The target is a DinB-like domain-containing protein from the Bacteroidota/Chlorobiota group.

Target sequence: MRTIPKADPSEIAPFYHGYLQMITEPDVMQALHSRLSAVLTLWGTLPPAKHDHAYADGKWTVKEVLGHIIDTERVMAYRALAFGRGETQPLPGFNENDYVKNALFQRRTLPDLLAEFEMVRKSSILLFANMSDEKLACQGIASGSPVTVRALASVILGHELHHSRILQERYL

Starting nanobody, numbered sequentially along the chain: EVQLQASGGGLVQAGGSLRLSCAASRSIDHEDQFGWYRQAPGKQRELVASIAIFAGIKYPDSVKGRFAISRDNAENTVYLQMNSLKPEDTAVYYCNTQDGSTGEFWGQGTQVTVSS

Predicted starting complex, target first:
């Protein structure tokens, strides 16, 4: 399996740098793979009483946070696909609150969402693992800001790490 | 919970500028979304600027090119720069944050009055 280094801060807009700061691993590809097991363990052992828990009024439930992680990975993976395949048009942003609201994650079970996370993560791993160094260096415009294909792998990893930390700190 | 404190309103001549500030009571997380809204007497509250990490920055046509939202996470503050002000911009301006879920947290409003 090829390696992908953590993105340099210059490869993505500053407001994503919080996700880069979550990453301590030198190889993002290995980390994406190992985080699959870590997510299934951390989230998959939550007692059922926690599945619809929100730590304060107006916050997402555990299921909604996991759904948001899944949605965001799909968007970032699509951007990586598009830019790696030569897309020259800017790609739009997305409103994560609208996505969670319209997704109706409360109608799904946490195990069902975890099965989806596993499939999405495996798809992301295969996408990046089969890109050349040239394709990983491709840059596109997303949400009005430049980003490299390899930086999107760092965002996927750092974003999941961010939310898993919030789960442990605020939801348990 | 976050508490928001909006400030910087006042009386200004048409064509002038104001800068509104919205201070948050806690460190701003990079996924926190912020919006500026306004409400004129007898009208519904309307969005005038929003900033979100994945959705980007948005403005309605009525203020596009004249208003600019920005954030300073180190200062726990969100700003609204208002240029080329018109009498129809007269309103109470509110900031809010949306942070995961459907929950919204609102600051106290600040009055902006634009004289002709």
């Amino acid at each position: 399996m090829r390696t992908i280094p953590k993105a340099d801060p210059s490869e993505i807009a500053p407001f994503y740098h919080g996700y880069l700061q979550m990453i301590t691993e030198p190889d993002v590809m290995q980390a994406l793979h190992s985080r699959l097991s870590a997510v299934l363990t951390l989230w998959g052992t939550l007692p059922p009483a926690k599945h619809d828990h929100a730590y304060a009024d107006g916050k997402w439930t555990v299921k909604e946070v996991l759904g948001h992680i899944i949605d965001t990975e799909r968007v970032m993976a699509y951007r990586a696909l598009a830019f790696g395949r030569g897309e020259t048009q800017p790609l739009p942003g997305f409103n994560e609150n609208d996505y969670v609201k319209n997704a109706l994650f409360q109608r799904r079970t946490l195990p069902d969402l975890l099965a989806e996370f596993e499939m999405v993560r495996k798809s992301s791993i295969l996408l990046f693992a089969n890109m050349s160094d040239e394709k990983l260096a491709c840059q596109g415009i997303a949400s009005g800001s430049p980003v490299t294909v390899r930086a999107l792998a760092s965002v996927i990893l750092g974003h999941e790490l961010h939310h898993s930390r919030i789960l442990q700190e605020r939801y348990l | 919970e976050v508490q928001l404190q909006a400030s910087g309103g006042g009386l200004v001549q048409a064509g002038g500028s104001l800068r509104l500030s919205c201070a948050a009571s806690r460190s701003i997380d990079h996924e926190d979304q912020f919006g500026w809204y306004r409400q004129a007497p007898g009208k519904q509250r309307e969005l005038v600027a929003s900033i979100a990490i994945f959705a980007g920055i948005k403005y309605p046509d009525s203020v596009k090119g004249r208003f600019a939202i920005s954030r300073d996470n180190a200062e726990n503050t969100v700003y609204l720069q208002m240029n080329s002000l018109k009498p129809e911009d007269t309103a109470v301006y509110y900031c809010n944050t949306q942070d995961g879920s459907t929950g919204e947290f609102w600051g106290q409003g600040t009055q902006v009055t634009v004289s002709s």

Every structure and outcome here reflects a prediction model's view of the interface rather than a laboratory measurement.

## Trial 1: F54Y

The swap F54Y adds a hydroxyl to a CDR2 ring in the starting design, which serves as the parent, or best design so far. Binder F54 nestles among target Y16, Y19, H68, T72, M76, F94 and E96, and its backbone hydrogen-bonds to target F94 and S143. Given F54Y, the model would expect greatly diminished binding. The variant cannot be placed reliably on the target, possibly because the pocket accommodates a polar tip poorly.

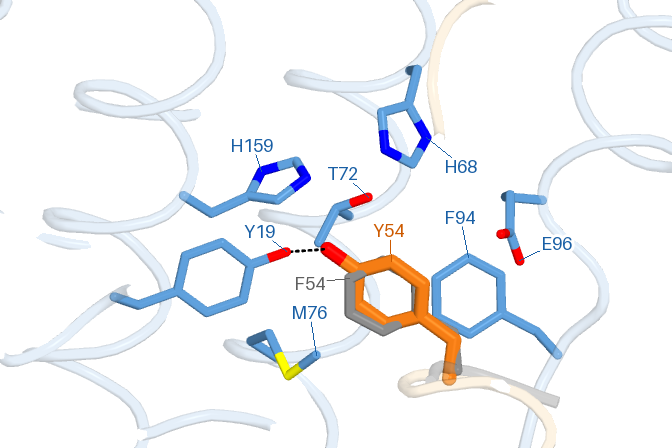
F54Y among target Y19, H68, T72, M76 and F94, with the old side chain gray, the new one orange and target residues blue. Only one of the repeated predictions is pictured each time, with dashes for its possible hydrogen bonds; the text counts only contacts that most of the models share.

## Trial 2: F105Y

F105Y makes the same chemical change in CDR3, where binder F105 has no consistent contact with the target. The swap appears to have no real effect on predicted binding, and the parent stays. The tyrosine only grazes target D57, so it probably lies too far out to matter.

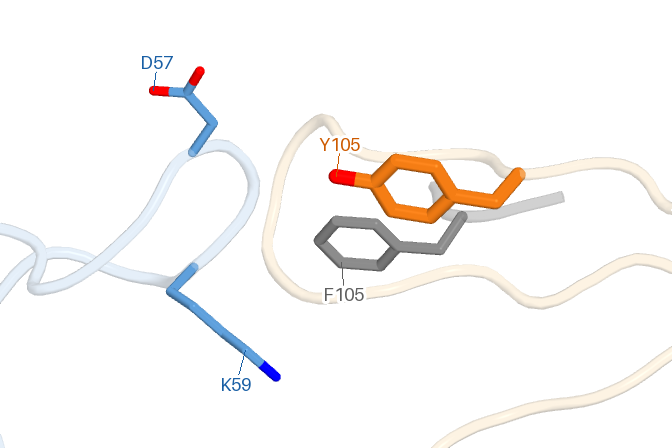
F105Y beside target D57 and K59.

## Trial 3: F54L

F54L puts a branched aliphatic group in place of the binder ring that lies among target Y16, Y19, M76 and F94. Judged against the parent, the predicted effect is a large reduction in binding. No dependable binding mode emerges. Leucine is hydrophobic too, which suggests that the pocket also needs the size and flat face of a ring.

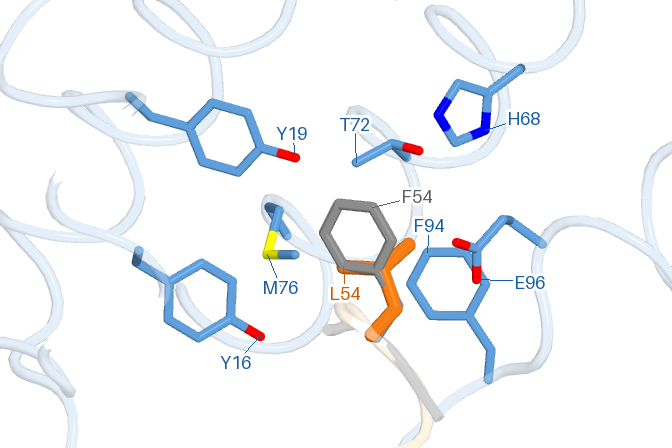
F54L laid onto the parent's pose, with target Y16, Y19, H68, T72, M76, F94 and E96.

## Trial 4: E31F

E31F trades a carboxylate in CDR1 for an aromatic ring. Binder E31 hydrogen-bonds to target Y19, H68, H159 and H163, although it sits near the like charge of target E96. The computed verdict is that the swap strongly destabilizes binding. The model finds no convincing arrangement for the complex. Phenylalanine removes any repulsion, but it cannot make those hydrogen bonds, which likely matter more.

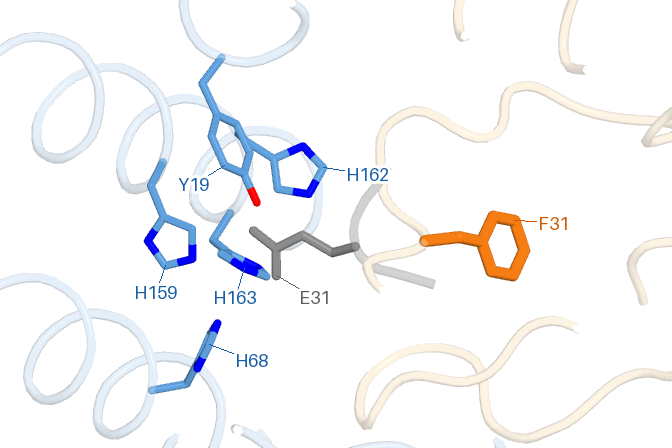
E31F with target Y19, H68, H159, H162 and H163.

## Trial 5: S101G

S101G removes a CDR3 side chain that rests against target G58 and K59 and hydrogen-bonds to the backbone of G58. With this swap, predicted binding comes out stronger, and the variant becomes the parent.

The glycine only brushes target G58, K59, W60 and N97, but hydrogen bonds appear elsewhere. The backbones of binder T102 and D99 bond to target G58 and K59 respectively, and binder D29 bonds to target H162, while D99 stops packing against K59. Glycine may let the loop settle so that its neighbors engage the target.

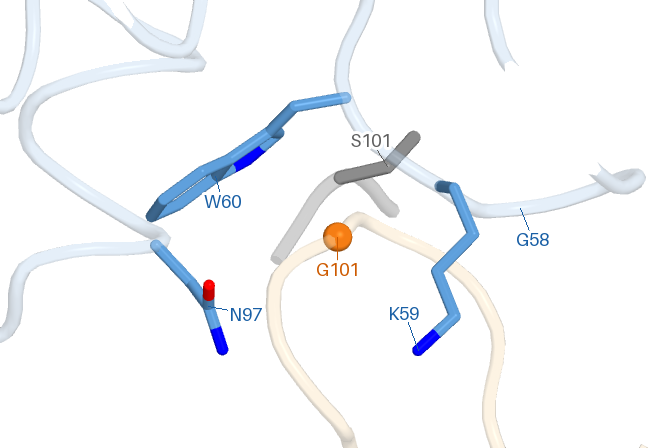
S101G near target G58, K59, W60 and N97.

## Trial 6: I53V

I53V shortens a CDR2 side chain that lies against target F15, Y16 and Y19, at a position whose backbone hydrogen-bonds to Y16. The swap leaves the nanobody an about equally good binder in the prediction and is not kept. Valine loses Y19 but retains the other contacts, and binder I57 now meets target F15. A smaller branched hydrophobe seems sufficient for this aromatic patch.

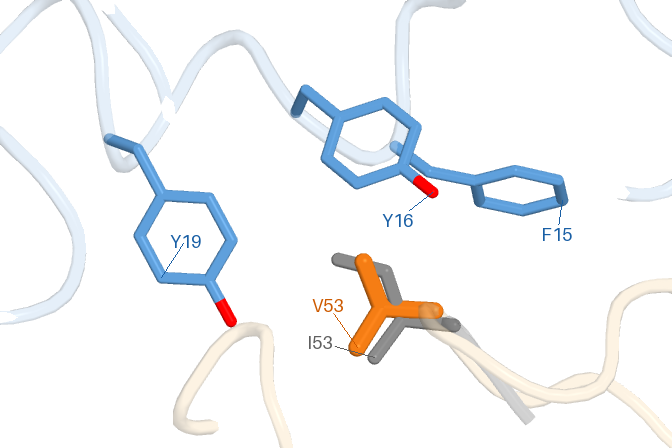
I53V against target F15, Y16 and Y19.

## Trial 7: I53E

I53E places a negative charge where the isoleucine touches target F15, Y16 and Y19. Given this swap, the model would expect sharply diminished binding. The variant's position on the target is uncertain. A likely cause is the cost of stripping water from a carboxylate against aromatic rings that offer little in return.

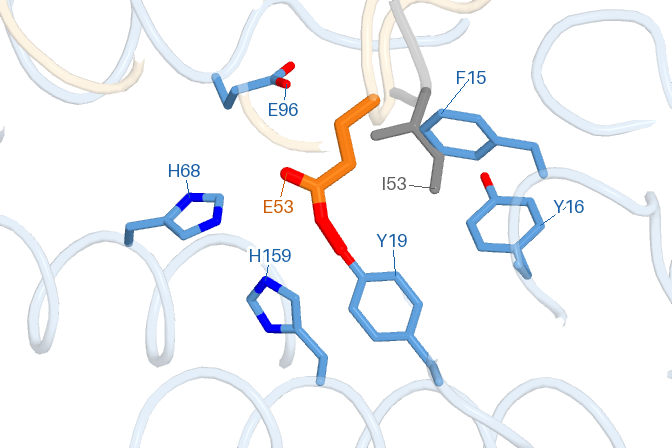
I53E with target F15, Y16, Y19, H68, E96 and H159.

## Trial 8: A55G

A55G removes a methyl group from CDR2, where binder A55 shares a backbone hydrogen bond with target F94. The swap appears to impair predicted binding severely, and no reliable complex results. Glycine could form the same bond, so the contact alone does not explain the loss. Added flexibility may unsettle the backbone next to binder F54.

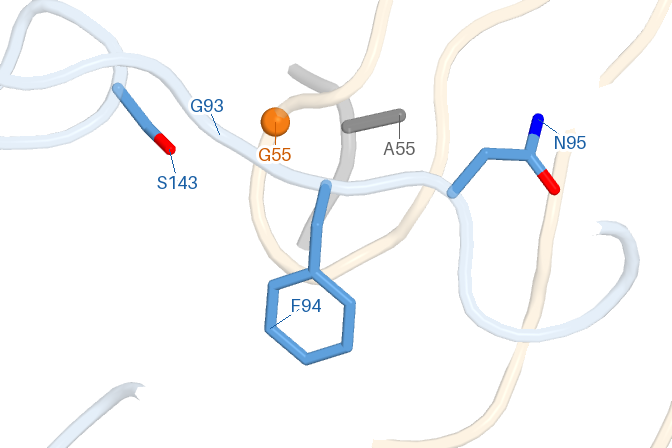
A55G near target G93, F94, N95 and S143.

## Trial 9: E31D

E31D keeps the charge but shortens the binder side chain that bonds to target Y19, H68, H159 and H163 and packs against Y19 and H163. Judged against the parent, the effect on modelled binding is a reduction. Aspartate keeps the bonds to Y19 and H163 but loses the others and the packing. Binder D29 also releases target H162, while binder D99 regains its packing with target K59. Glutamate's length seems necessary to span the histidine cluster.

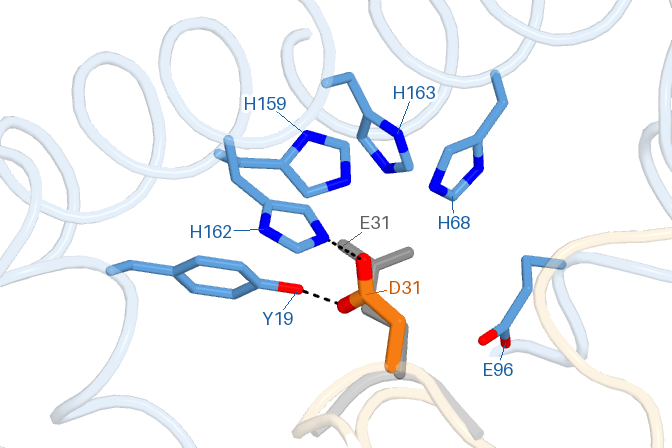
E31D with target Y19, H68, E96, H159, H162 and H163.

## Trial 10: G100N

G100N adds a side chain to a CDR3 residue that pairs, backbone to backbone, with target W60. The model's verdict is that the swap stabilizes binding, and it joins S101G in the parent.

Asparagine keeps the backbone bond and also leans against W60. Binder D99 packs against target K59 and moves its backbone bond from K59 to target N97. Binder Q98 loses a bond to N97, and binder Q33 gains one to target N95. The benefit may come from covering the tryptophan, from these adjustments, or from both.

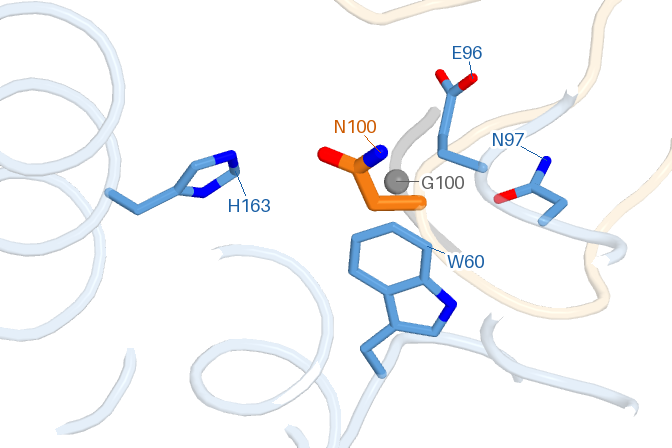
G100N beside target W60, E96, N97 and H163.

## Trial 11: F54Q

F54Q substitutes a flexible amide for the binder ring in the pocket of target Y16, Y19, M76 and F94, where it now also touches target H159. The swap leaves a much weaker predicted binder, with no trustworthy placement. Glutamine presumably fills the pocket poorly and brings polar atoms against its nonpolar walls.

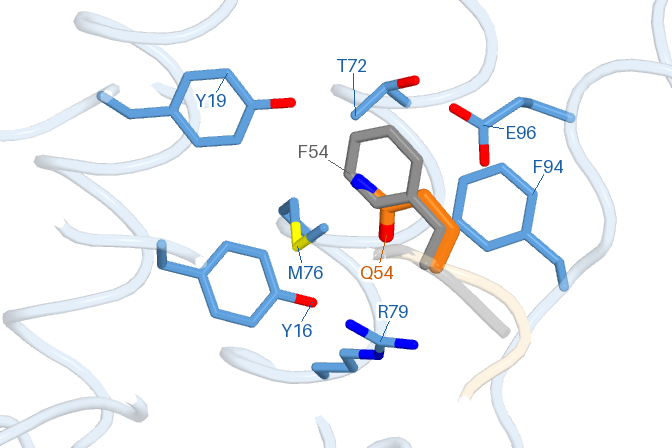
F54Q among target Y16, Y19, T72, M76, R79, F94 and E96.

## Trial 12: N100S

N100S puts a smaller polar residue where the binder's asparagine packs against target W60 and bonds to its backbone. With serine, computed binding comes out weaker than the parent's. Both kinds of contact with W60 survive, but the bonds from binder Q33 to target N95 and from binder D99 to target N97 disappear. Touching W60 thus seems insufficient, and asparagine may also support the surrounding loop.

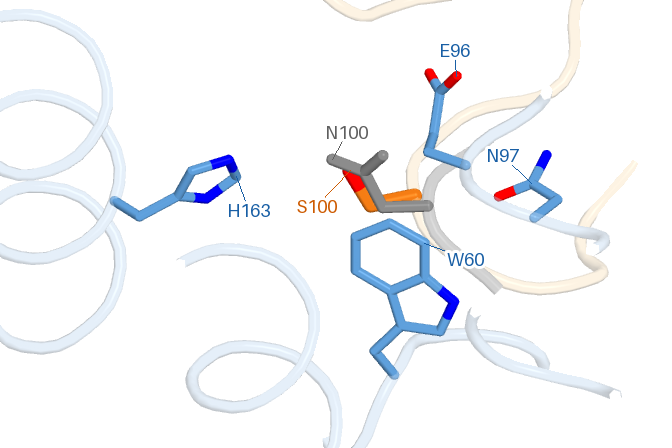
N100S beside target W60, E96, N97 and H163.

## Trial 13: G101E

G101E introduces a long acidic side chain at the binder glycine, whose backbone now bonds to target N97. Given this swap, the model would expect far poorer binding. The glutamate lies against target K59, but binder D99 loses its own packing there and its bond to N97, and binder Q33 loses target N95. A nearby lysine might seem to invite an acid, yet this position probably needs glycine's small size or backbone freedom more.

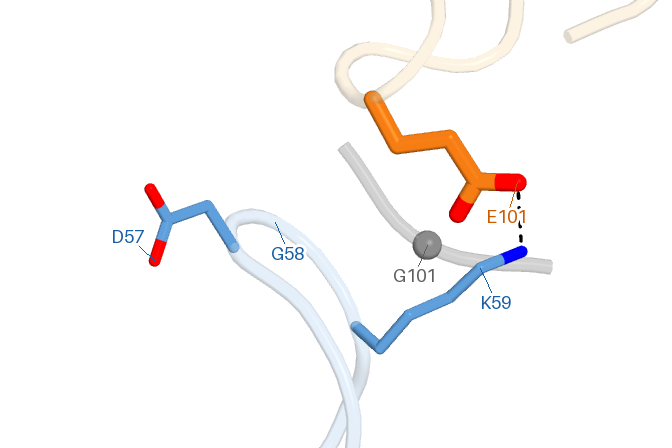
G101E near target D57, G58 and K59, with the parent laid onto the variant's pose.

## Trial 14: I53M

I53M offers a longer, unbranched hydrophobe in place of the isoleucine on target F15, Y16 and Y19. The swap appears to impair binding in the model. Methionine touches the same rings, but the backbone bond to Y16 is lost, as is the bond from binder Q33 to target N95. Branching close to the backbone, which isoleucine and valine share, may hold this part of CDR2 in better register.

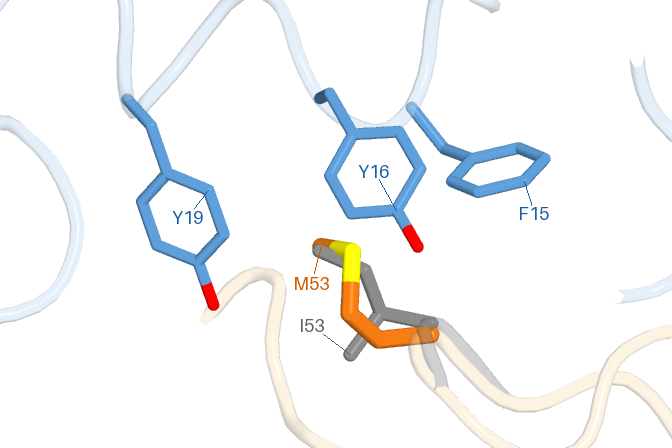
I53M against target F15, Y16 and Y19.

## Trial 15: I53R

I53R brings a long, positively charged side chain to the isoleucine's place on target F15, Y16 and Y19. Relative to the parent, the predicted effect is a steep reduction in binding. The model cannot settle on a bound structure. Arginine can stack on aromatic rings, but with both charges faring badly, this patch seems to prefer a compact nonpolar partner.

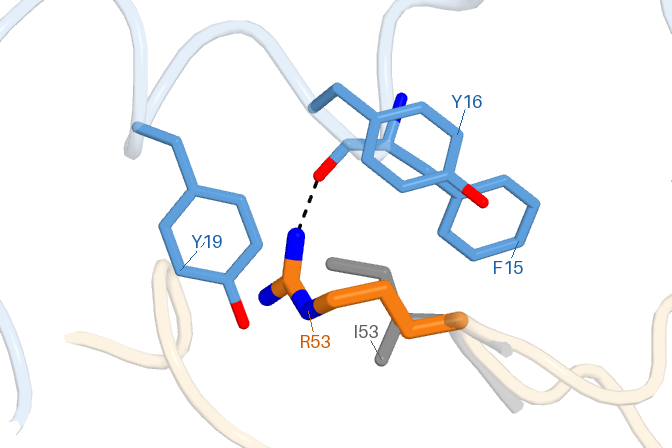
I53R with target F15, Y16 and Y19.

## Trial 16: G103I

G103I adds hydrophobic bulk to a CDR3 position that only skims target G58. The computed verdict is neutral for binding, and the parent is unchanged. Isoleucine rests against target D57 and G58, and binder Q98 gains contact with target N97. The extra contact probably earns little because this polar stretch has little hydrophobic surface to bury.

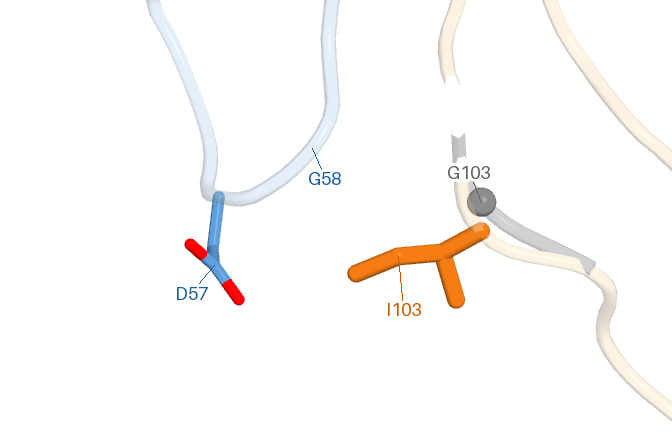
G103I beside target D57 and G58.

## Trial 17: F54Y

F54Y returns, this time in a parent carrying S101G and G100N, where the phenylalanine's contacts include target Y19, H68 and H159. With tyrosine, predicted binding again comes out far weaker than the parent's.

This time the contacts can be examined. Binder Y54 keeps its backbone bonds and much of its packing, and it hydrogen-bonds to target Y19 and H159. However, it no longer packs against Y19, H68 or H159, and binder T102 loses a bond to target G58. The hydroxyl may intrude on the site used by binder E31, which bonds to the same partners in the parent. New hydrogen bonds need not repay a disturbed fit.

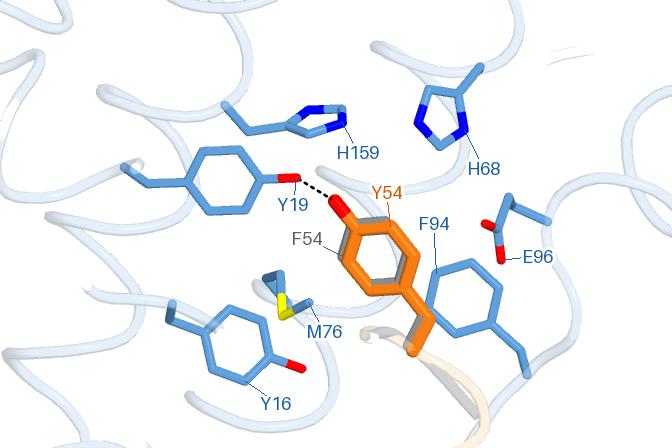
F54Y among target Y16, Y19, H68, M76, F94, E96 and H159.

## Trial 18: H30I

H30I replaces a polar CDR1 ring, lying against target Y19 and H162, with a branched hydrophobe. The swap leaves the nanobody a stronger predicted binder and is kept. Isoleucine retains those contacts and adds target G18, although the bonds from binder Q33 to target N95 and from binder G101 to target N97 are lost. A glycine in a helix can leave a shallow hollow, which isoleucine may fill better than histidine does.

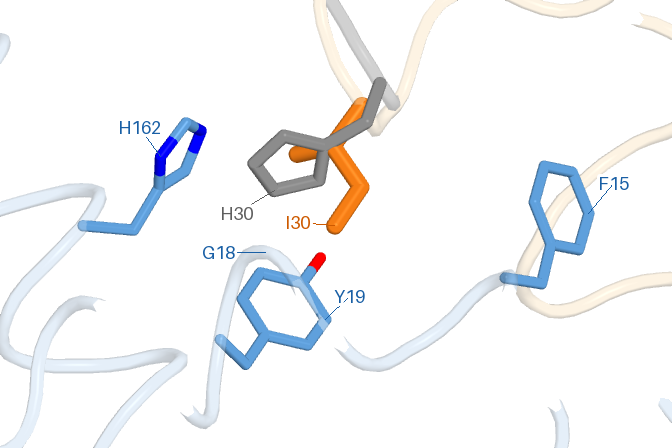
H30I near target F15, G18, Y19 and H162.

## What the target wants from a binder

The best design carries H30I, G100N and S101G. It is predicted to bind far better than the starting nanobody, and its interface is modelled with confidence.

Final sequence: EVQLQASGGGLVQAGGSLRLSCAASRSIDIEDQFGWYRQAPGKQRELVASIAIFAGIKYPDSVKGRFAISRDNAENTVYLQMNSLKPEDTAVYYCNTQDNGTGEFWGQGTQVTVSS

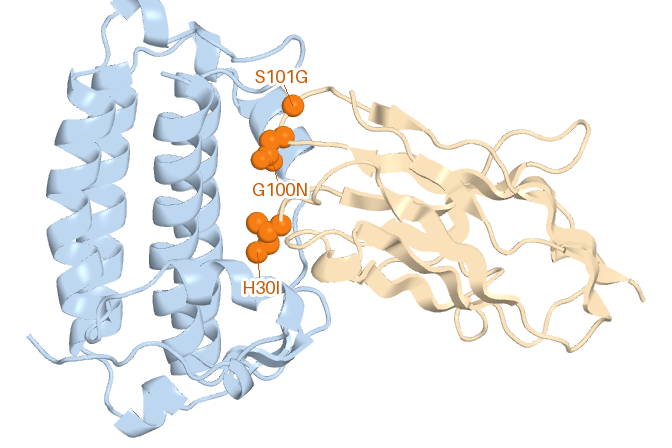
The whole final complex, with the target pale blue, the binder pale orange and the side chains that differ from the start as orange spheres.

The predictions favor an interface anchored by binder F54 and E31. Position 54 wants a plain phenyl ring in the pocket around target Y16, Y19, M76 and F94, and position 31 wants glutamate's reach to target Y19, H68, H159 and H163. Branched hydrophobes suit the adjacent binder positions: isoleucine or valine at 53 against target F15 and Y16, and isoleucine at 30 against target G18, Y19 and H162. In CDR3, the predictions favor asparagine at 100 against target W60 and glycine at 101, flanked by a salt bridge from binder D99 to target K59 and hydrogen bonds from binder T102 to target G58.

The predictions disfavor tyrosine, leucine or glutamine at binder position 54, aspartate or phenylalanine at 31, a charge or methionine at 53, and serine at 100 or glutamate at 101. Glycine's value depends on its place, since it helps at 101 but is costly in place of alanine at 55. The larger side chains tried at the edge of the interface, at 103 and 105, bring no predicted gain.